Designing an antibody against a Streptomyces protein

The target was a galactose oxidase early set domain-containing protein from an unclassified Streptomyces.

Target sequence: MSGVPRAAQRYASTFQVATTTPGRVSKAVLVAPITSTHSVDTSQRRLELPIASRSGNNLVLRTPQSAKDAPPGFYMVFLLDDKGVPSTAQWVQLSPGA

Starting antibody Fv, numbered sequentially along each chain: VH: QVQLQESGPGLVAPSQSLSITCTVSGFSLTNDAVNWVRQPPGKGLEWLGMIFWNGSAYYNSALKSRLSISKDNSKSQVFLKMNSLHTDDTARYYCARLYQFIMTYWGQGTTVTVSS VL: DIVLTQSPASLSASVGETVTITCRASGNVDFLLAWYQQKQGKSPQLLVYYYSKLKDGVPSRFSGSGSGTQYSLKINSLQPDDFGSYYCQHFLAGYTFGGGTKLEIK

The two are predicted to dock like this:
């Protein structure tokens, strides 16, 4: 996986990721950054990102609606097939904006 | 080719601070994240923390109050500092480069002994 | 934090045998697990990532499997070069290692 921008992404928005097999991607997940926490519940560290569109060698993903869903910071984005196996993964930064 | 090399003080007294430098080549610190891992003698691996390309750092929660990770992109160096040393901090310290979120490239490590 | 428990802690085996090392997580880590080999006096080396994918150059006699909270590393037809320590590691909420499994020649 490549093409995830290094620039911070805003909430309630979209961003593009490159993939050579966009039709094979079943879901996209945002995996929480490394944080200081006592929680062991993995559901609090993962968030499915809606796929807004698929075209050519790209997917357009929707970012979380607000910082309540995912605090600002760096996250891992994984594109998973229908068996839950990732193709590759990339960094994304979420920012609340100005 | 990717290389990482740790350099540290060898012997340090308890209650003092540890400083270790990781010098990297074959990749840019502006494009990659670097991790620190330690291994006490005869024991397993313990992740200490990491620094991202933009300088943001994250730490093992158990050690967070004593750790600081920074870097100098122009010198291709990453720095680990640990305060208030105890003899339990005796270990081999490694730096490792992430590739696709996995510690794929490791330095050879440097041994630090904390002793009176 | 998610704790990884490896078993066995140590294992003796002969060249040519097949061994399986297990890693149990205190919470679901899904595909976010890796396996490392460490030979005595050397740095860890990546074997398997995303629970089942082999790093380039790793012999196919190594295989990773599992799901959710249970994962295994299988080594078919052990070779002399395979003896050493093995660590699992998750990267869901940080980078936590298992306690390790020491594989010794019988």
């Amino acid at each position: 996986m490549s093409g995830v921008p290094r620039a911070a992404q805003r909430y309630a928005s979209t961003f593009q990721v490159a993939t050579t097999t966009p039709g094979r991607v079943s879901k996209a997940v945002l995996v929480a950054p490394i944080t200081s926490t006592h929680s062991v519940d993995t559901s609090q560290r993962r968030l499915e990102l809606p796929i807004a569109s698929r075209s050519g060698n790209n997917l357009v993903l929707r970012t979380p609606q607000s910082a309540k869903d995912a605090p600002p910071g760096f996250y891992m984005v994984f594109l998973l097939d229908d068996k839950g196996v990732p193709s590759t993964a990339q960094w994304v930064q979420l920012s609340p904006g100005a | 080719q990717v290389q990482l090399q740790e350099s540290g003080p060898g012997l340090v007294a308890p209650s003092q601070s540890l400083s270790i430098t990781c010098t990297v080549s074959g990749f840019s610190l502006t494009n990659d994240a670097v991790n620190w891992v330690r291994q006490p003698p005869g024991k397993g691996l313990e992740w200490l923390g990491m620094i991202f390309w933009n300088g943001s750092a994250y730490y093992n929660s158990a050690l967070k109050s004593r750790l600081s990770i920074s870097k100098d992109n122009s010198k291709s160096q990453v720095f680990l500092k640990m305060n208030s040393l105890h003899t339990d901090d005796t270990a081999r310290y490694y730096c490792a480069r992430l590739y696709q979120f996995i510690m794929t490239y490791w330095g050879q490590g440097t041994t630090v002994t904390v002793s009176s | 934090d998610i704790v990884l428990t490896q078993s066995p802690a140590s294992l003796s085996a002969s060249v040519g045998e097949t061994v399986t090392i297990t890693c149990r997580a205190s919470g679901n880590v899904d595909f976010l697990l890796a396996w490392y080999q460490q030979k005595q006096g050397k740095s860890p080396q990546l074997l398997v990532y995303y629970y089942s994918k082999l790093k380039d150059g790793v012999p196919s006699r190594f295989s990773g499997s599992g799901s959710g909270t249970q994962y295994s590393l299988k080594i078919n037809s052990l070779q002399p070069d395979d003896f050493g320590s093995y660590y699992c590691q998750h990267f869901l909420a940080g980078y936590t290692f298992g306690g390790g499994t020491k594989l010794e020649i019988k």

All structures and binding effects here came from a prediction model, not from experiments.

The first design changed heavy-chain Ser56 to Val and light-chain Leu92 to His. The serine grazed target Phe74, and the leucine lay against target Thr42 and Arg46. Predicted binding was much weaker. The model found no reliable pose, leaving the cause unclear.

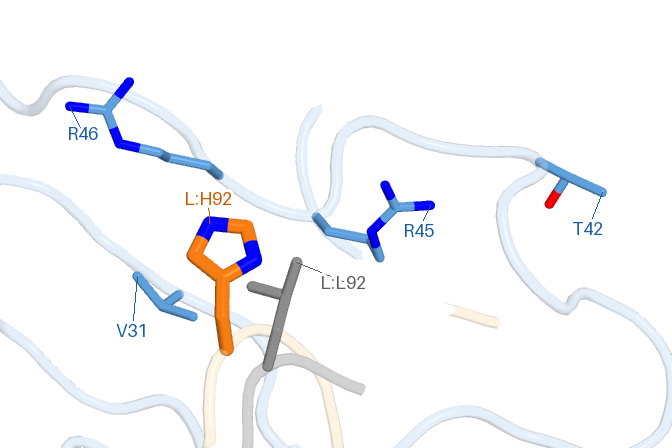
Light-chain Leu92 to His near target Thr42 and Arg46, with the old side chain gray, the new one orange and target residues blue. Here and below, any dashes link polar atoms that lie close in one sampled model; only those that persist from model to model count as bonds in the text.

Next came heavy-chain Phe52 to Tyr, at a ring resting on target Phe74 and Trp91. It scored below the parent, still the starting antibody. Its pose was uncertain, but an added hydroxyl may be hard to accommodate between aromatic rings.

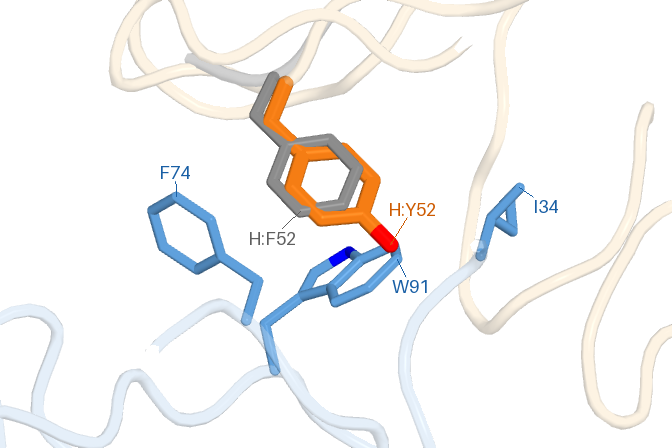
Heavy-chain Phe52 to Tyr, overlaid on the parent's pose, near target Phe74 and Trp91.

Heavy-chain Phe101 to Gly removed a CDR-H3 ring that touched target Met76, Phe78, Ala89, Gln90 and Trp91. Predicted binding was stronger, and this became the parent. Glycine hardly reached the target, but heavy-chain Leu98 now met target Trp91, and light-chain Tyr50 met target Thr88. Losing bulk may have let these neighbors settle in.

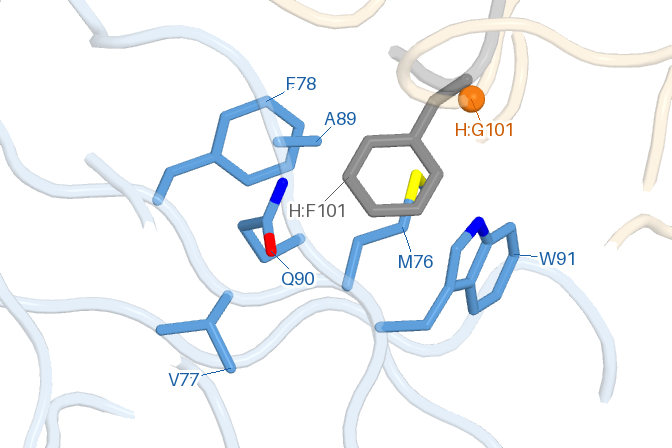
Heavy-chain Phe101 to Gly near target Met76, Phe78 and Trp91.

Heavy-chain Gln100 to Pro replaced a side chain lying against target Thr88. The mutation was predicted to stabilize the complex and was kept. Proline covered target Met76, Ala89, Gln90 and Trp91, much of Phe101's former patch, while heavy-chain Tyr99 hydrogen-bonded to the target's Ala89 backbone. The compact ring probably filled the space and stiffened the loop.

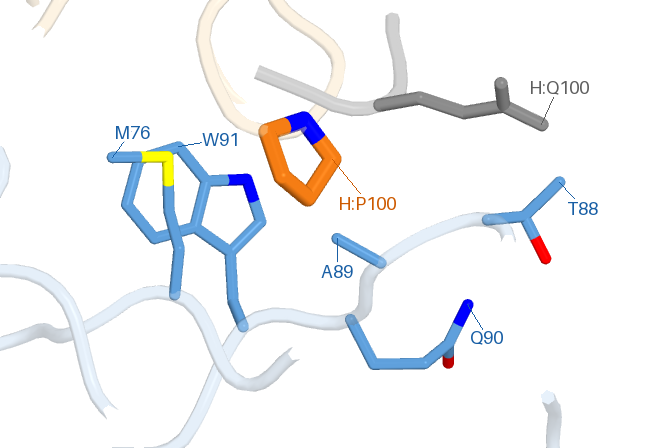
Heavy-chain Gln100 to Pro near target Met76, Thr88 and Trp91.

Another design combined heavy-chain Tyr58 to Ala with heavy-chain Pro100 to Asn. The tyrosine touched target Ile34, and the proline held the patch just described. By the model, this pair was less likely to bind. Alanine still reached Ile34, but asparagine shifted to target Thr88 and Tyr99's hydrogen bond vanished. That suggested the proline mattered, though neither mutation was isolated.

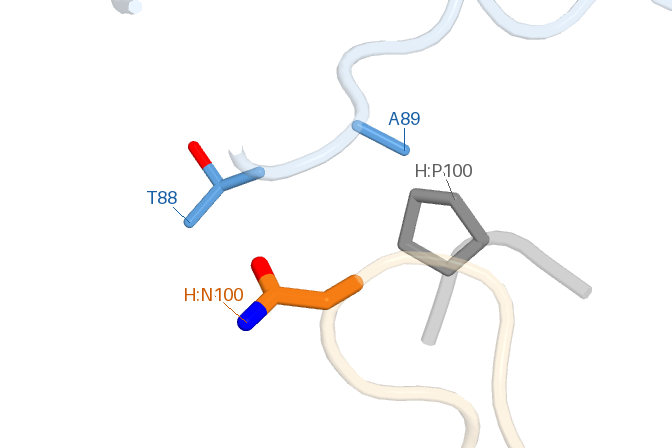
Heavy-chain Pro100 to Asn near target Thr88 and Ala89, with the parent overlaid on the new pose.

Light-chain Phe91 to Trp enlarged a ring touching target Met76. The design scored below the parent. Tryptophan added target Phe78, but light-chain Phe31 lost target Phe78 and Leu80. The larger ring may have disturbed its neighbors.

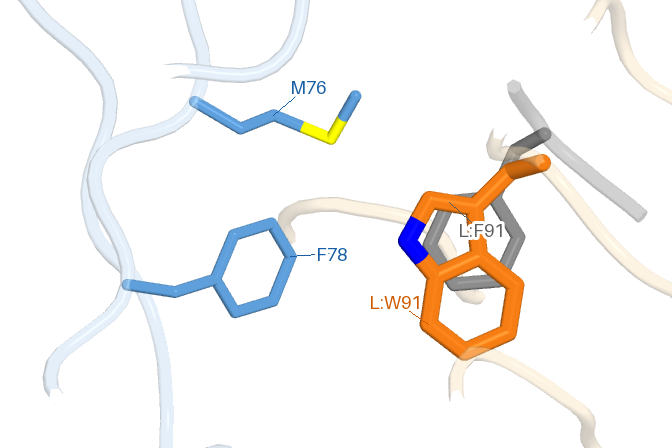
Light-chain Phe91 to Trp near target Met76 and Phe78.

Heavy-chain Tyr99 to Leu was paired with light-chain Tyr95 to Arg. The former tyrosine bonded to the target's Ala89 backbone, and the latter leaned on target Pro33. Predicted binding weakened. Leucine only brushed target Trp91 and arginine found no lasting partner, so either lost interaction could have contributed.

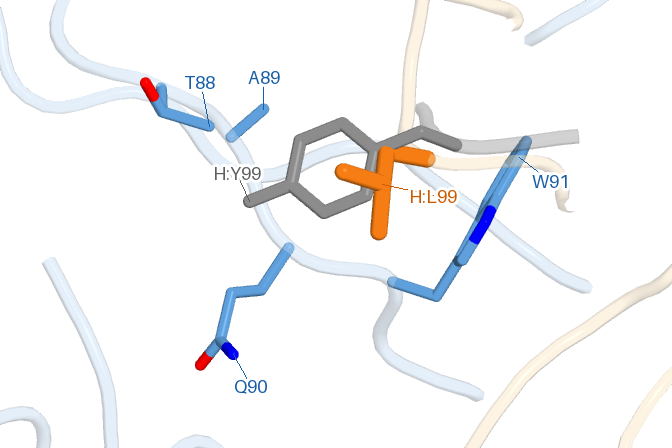
Heavy-chain Tyr99 to Leu near target Ala89 and Trp91.

Heavy-chain Phe52 to Pro revisited the ring on target Phe74 and Trp91. It was predicted to destabilize the complex severely. Proline kept Phe74 but lost Trp91. Together with the tyrosine result, this suggested a site suited to a large, wholly nonpolar ring.

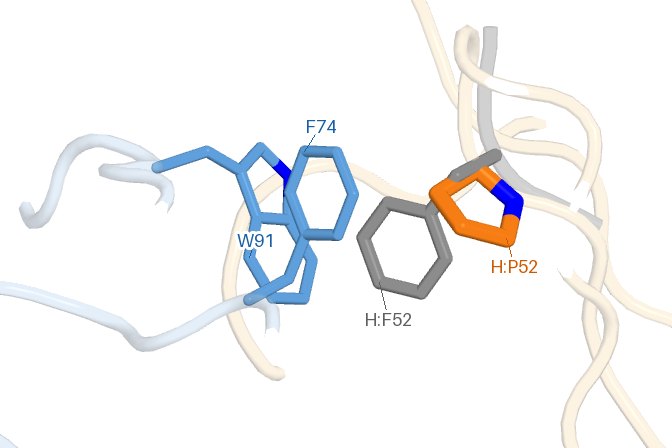
Heavy-chain Phe52 to Pro near target Phe74 and Trp91.

Then came heavy-chain Asn31 to Ile with light-chain Ala93 to Gly. The asparagine's backbone bonded to target Arg6; the alanine bonded to the target's backbone at Ala32 and Thr35 and touched target Arg45. This design scored above the parent and replaced it. Isoleucine skimmed Arg6 and glycine kept a Thr35 bond, while heavy-chain Tyr58 gained target Pro33 and a hydrogen bond to the target's Phe74 backbone. The antibody may have reseated, though credit could not be divided.

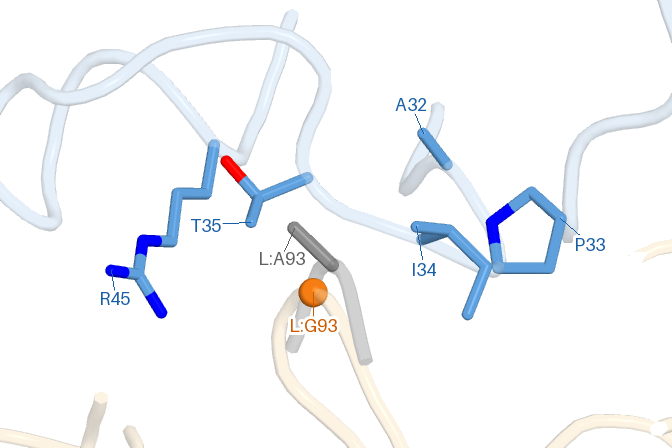
Light-chain Ala93 to Gly near target Ala32, Thr35 and Arg45.

Light-chain Phe91 to Ile and light-chain Tyr95 to Trp altered rings now touching target Phe78 and Pro33, respectively. The model judged binding less likely. Isoleucine moved to target Met76, and tryptophan added a hydrogen bond to Pro33's backbone. However, heavy-chain Met50 and Tyr58 lost Pro33, perhaps outweighing that gain.

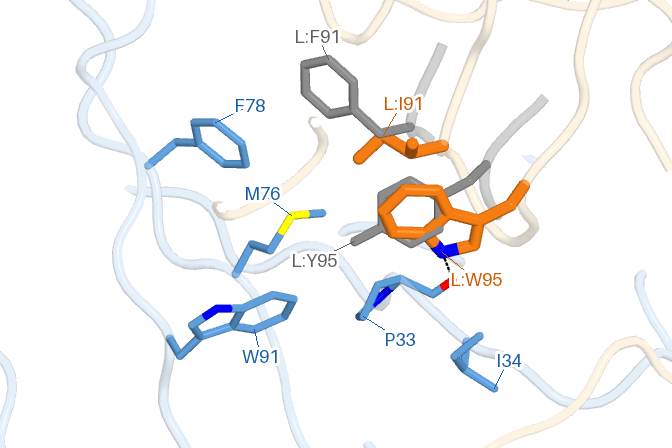
Light-chain Phe91 to Ile and Tyr95 to Trp near target Pro33, Met76 and Phe78.

Light-chain Phe91 to Ile was also tried with heavy-chain Ile31 to Ser, changing the residues on target Phe78 and beside target Arg6. Predicted binding was far weaker. Serine's backbone bonded to Arg6, but position 91 again traded Phe78 for target Met76, and heavy-chain Trp47 lost target Ile34. A branched side chain may have substituted poorly for the flat ring.

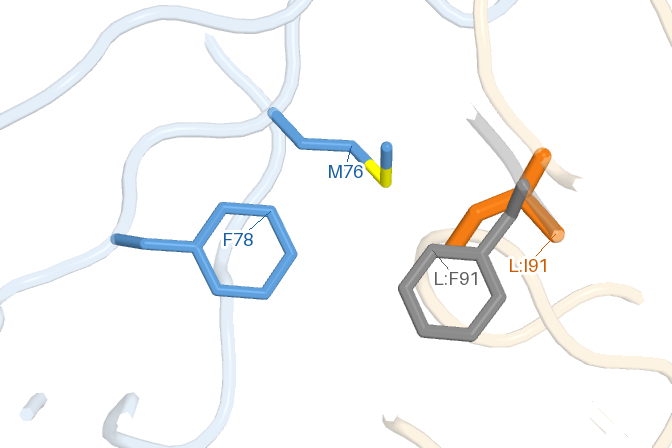
Light-chain Phe91 to Ile near target Met76 and Phe78.

Heavy-chain Ile31 to Ser next accompanied heavy-chain Thr30 to Ser. The threonine's backbone bonded to target Arg6, which the isoleucine grazed. Predicted binding was essentially unchanged, and the parent stayed. The bond simply moved from position 30 to 31. This tolerance pointed to light-chain Ile91 as the likelier cause of the previous drop.

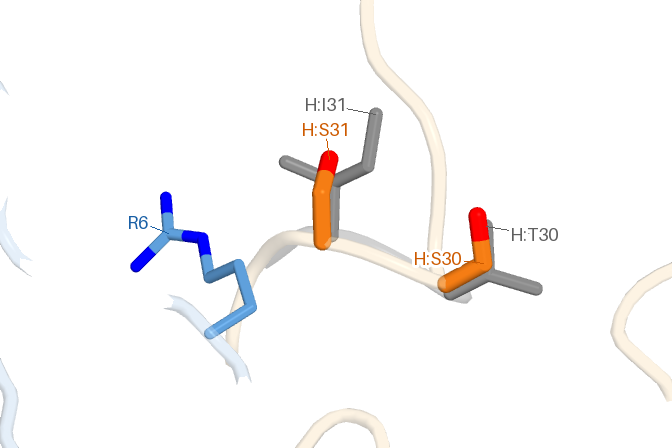
Heavy-chain Thr30 to Ser and Ile31 to Ser near target Arg6.

Light-chain Phe31 to Val came with light-chain Tyr50 to Trp. The phenylalanine touched target Gly84 and Val85, and the tyrosine touched target Phe78, Pro86 and Thr88. The pair scored far below the parent. Valine moved to Pro86, while tryptophan lost Thr88 and bonded to the target's Ser87 backbone. Heavy-chain contacts with target Pro33 also disappeared, suggesting that resizing these side chains shifted the wider fit.

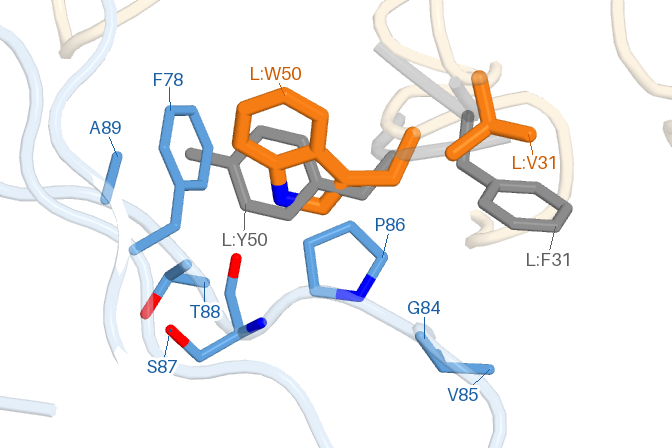
Light-chain Phe31 to Val and Tyr50 to Trp near target Phe78, Val85 and Pro86.

Heavy-chain Ala33 to Ile was joined by heavy-chain Leu98 to Asp. The alanine had no consistent contact, and the leucine lay against target Trp91. Predicted binding strengthened, and both mutations were carried forward. Isoleucine and heavy-chain Met50 now pressed on Trp91, while aspartate both touched it and hydrogen-bonded to it. This plausibly suited tryptophan, a broad nonpolar ring with an NH donor, although neither mutation was tested alone.

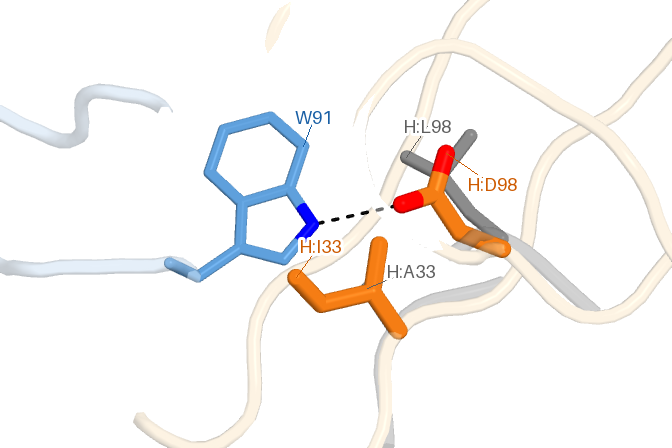
Heavy-chain Ala33 to Ile and Leu98 to Asp near target Trp91.

Light-chain Leu32 to Tyr and light-chain Lys53 to Trp replaced a leucine on target Phe78 and a lysine at the fringe of target Pro86 and Ser87. By the model, binding became much less likely. No dependable pose emerged, so crowding by the larger rings was only a guess.

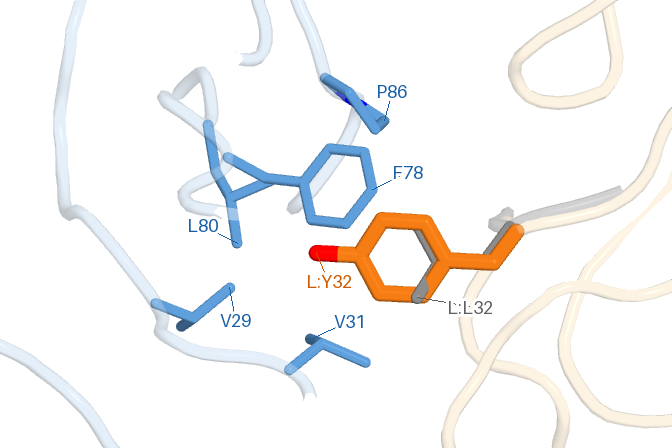
Light-chain Leu32 to Tyr, overlaid on the parent's pose, near target Val31 and Phe78.

Heavy-chain Tyr58 to Met was combined with light-chain Gly94 to Phe. The tyrosine touched target Pro33, Ile34 and Phe74 and bonded to Phe74's backbone; the glycine made a backbone bond with Pro33. The pair was predicted to destabilize the complex greatly. Methionine retained only Pro33, and phenylalanine touched Pro33 and target Thr35 without the backbone bond. Nonpolar contact apparently could not replace what was lost.

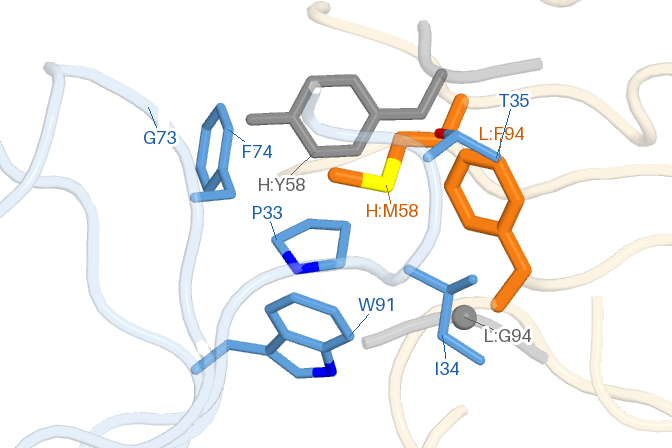
Heavy-chain Tyr58 to Met and light-chain Gly94 to Phe near target Pro33, Thr35 and Phe74.

The best design carried heavy-chain Ile31, Ile33, Asp98, Pro100 and Gly101, plus light-chain Gly93. It scored far above the start, with a confidently modelled interface.

Final sequence: VH: QVQLQESGPGLVAPSQSLSITCTVSGFSLTIDIVNWVRQPPGKGLEWLGMIFWNGSAYYNSALKSRLSISKDNSKSQVFLKMNSLHTDDTARYYCARDYPGIMTYWGQGTTVTVSS VL: DIVLTQSPASLSASVGETVTITCRASGNVDFLLAWYQQKQGKSPQLLVYYYSKLKDGVPSRFSGSGSGTQYSLKINSLQPDDFGSYYCQHFLGGYTFGGGTKLEIK

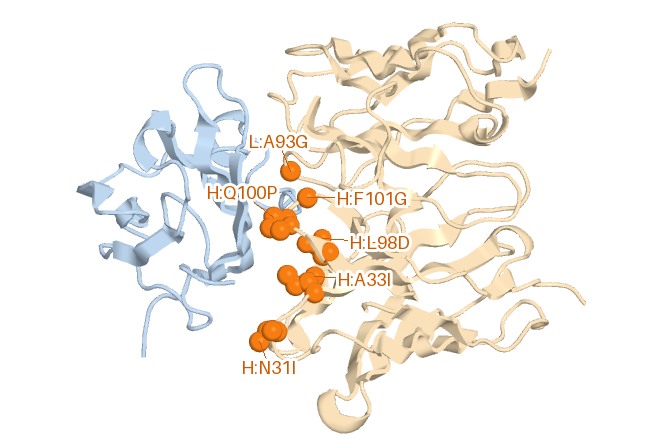
The final complex, with the target pale blue, the antibody pale orange and mutated side chains as orange spheres.

For this target, the predictions favored enclosing Trp91 with nonpolar heavy-chain residues, Ile33, Met50, Phe52 and Trp53, alongside a hydrogen-bonding Asp98. They favored compact heavy-chain Pro100 and Gly101 near target Met76, and heavy-chain Tyr58 against target Pro33, Ile34 and Phe74. Light-chain Leu32, Tyr50 and Phe91 supplied hydrophobic cover for target Phe78, while light-chain Gly93 and Gly94 paired with the target's backbone from Ala32 to Thr35. Light-chain Asp1 and Asp30 formed salt bridges with target Arg45 and Arg46, though neither was varied.

The predictions disfavored replacing heavy-chain Phe52 or light-chain Phe91, even with a related ring. Designs that put larger rings at light-chain 32, 50, 53 or 94 also fared poorly, though always with a second mutation. Overall, the model favored a close, compact fit over added bulk.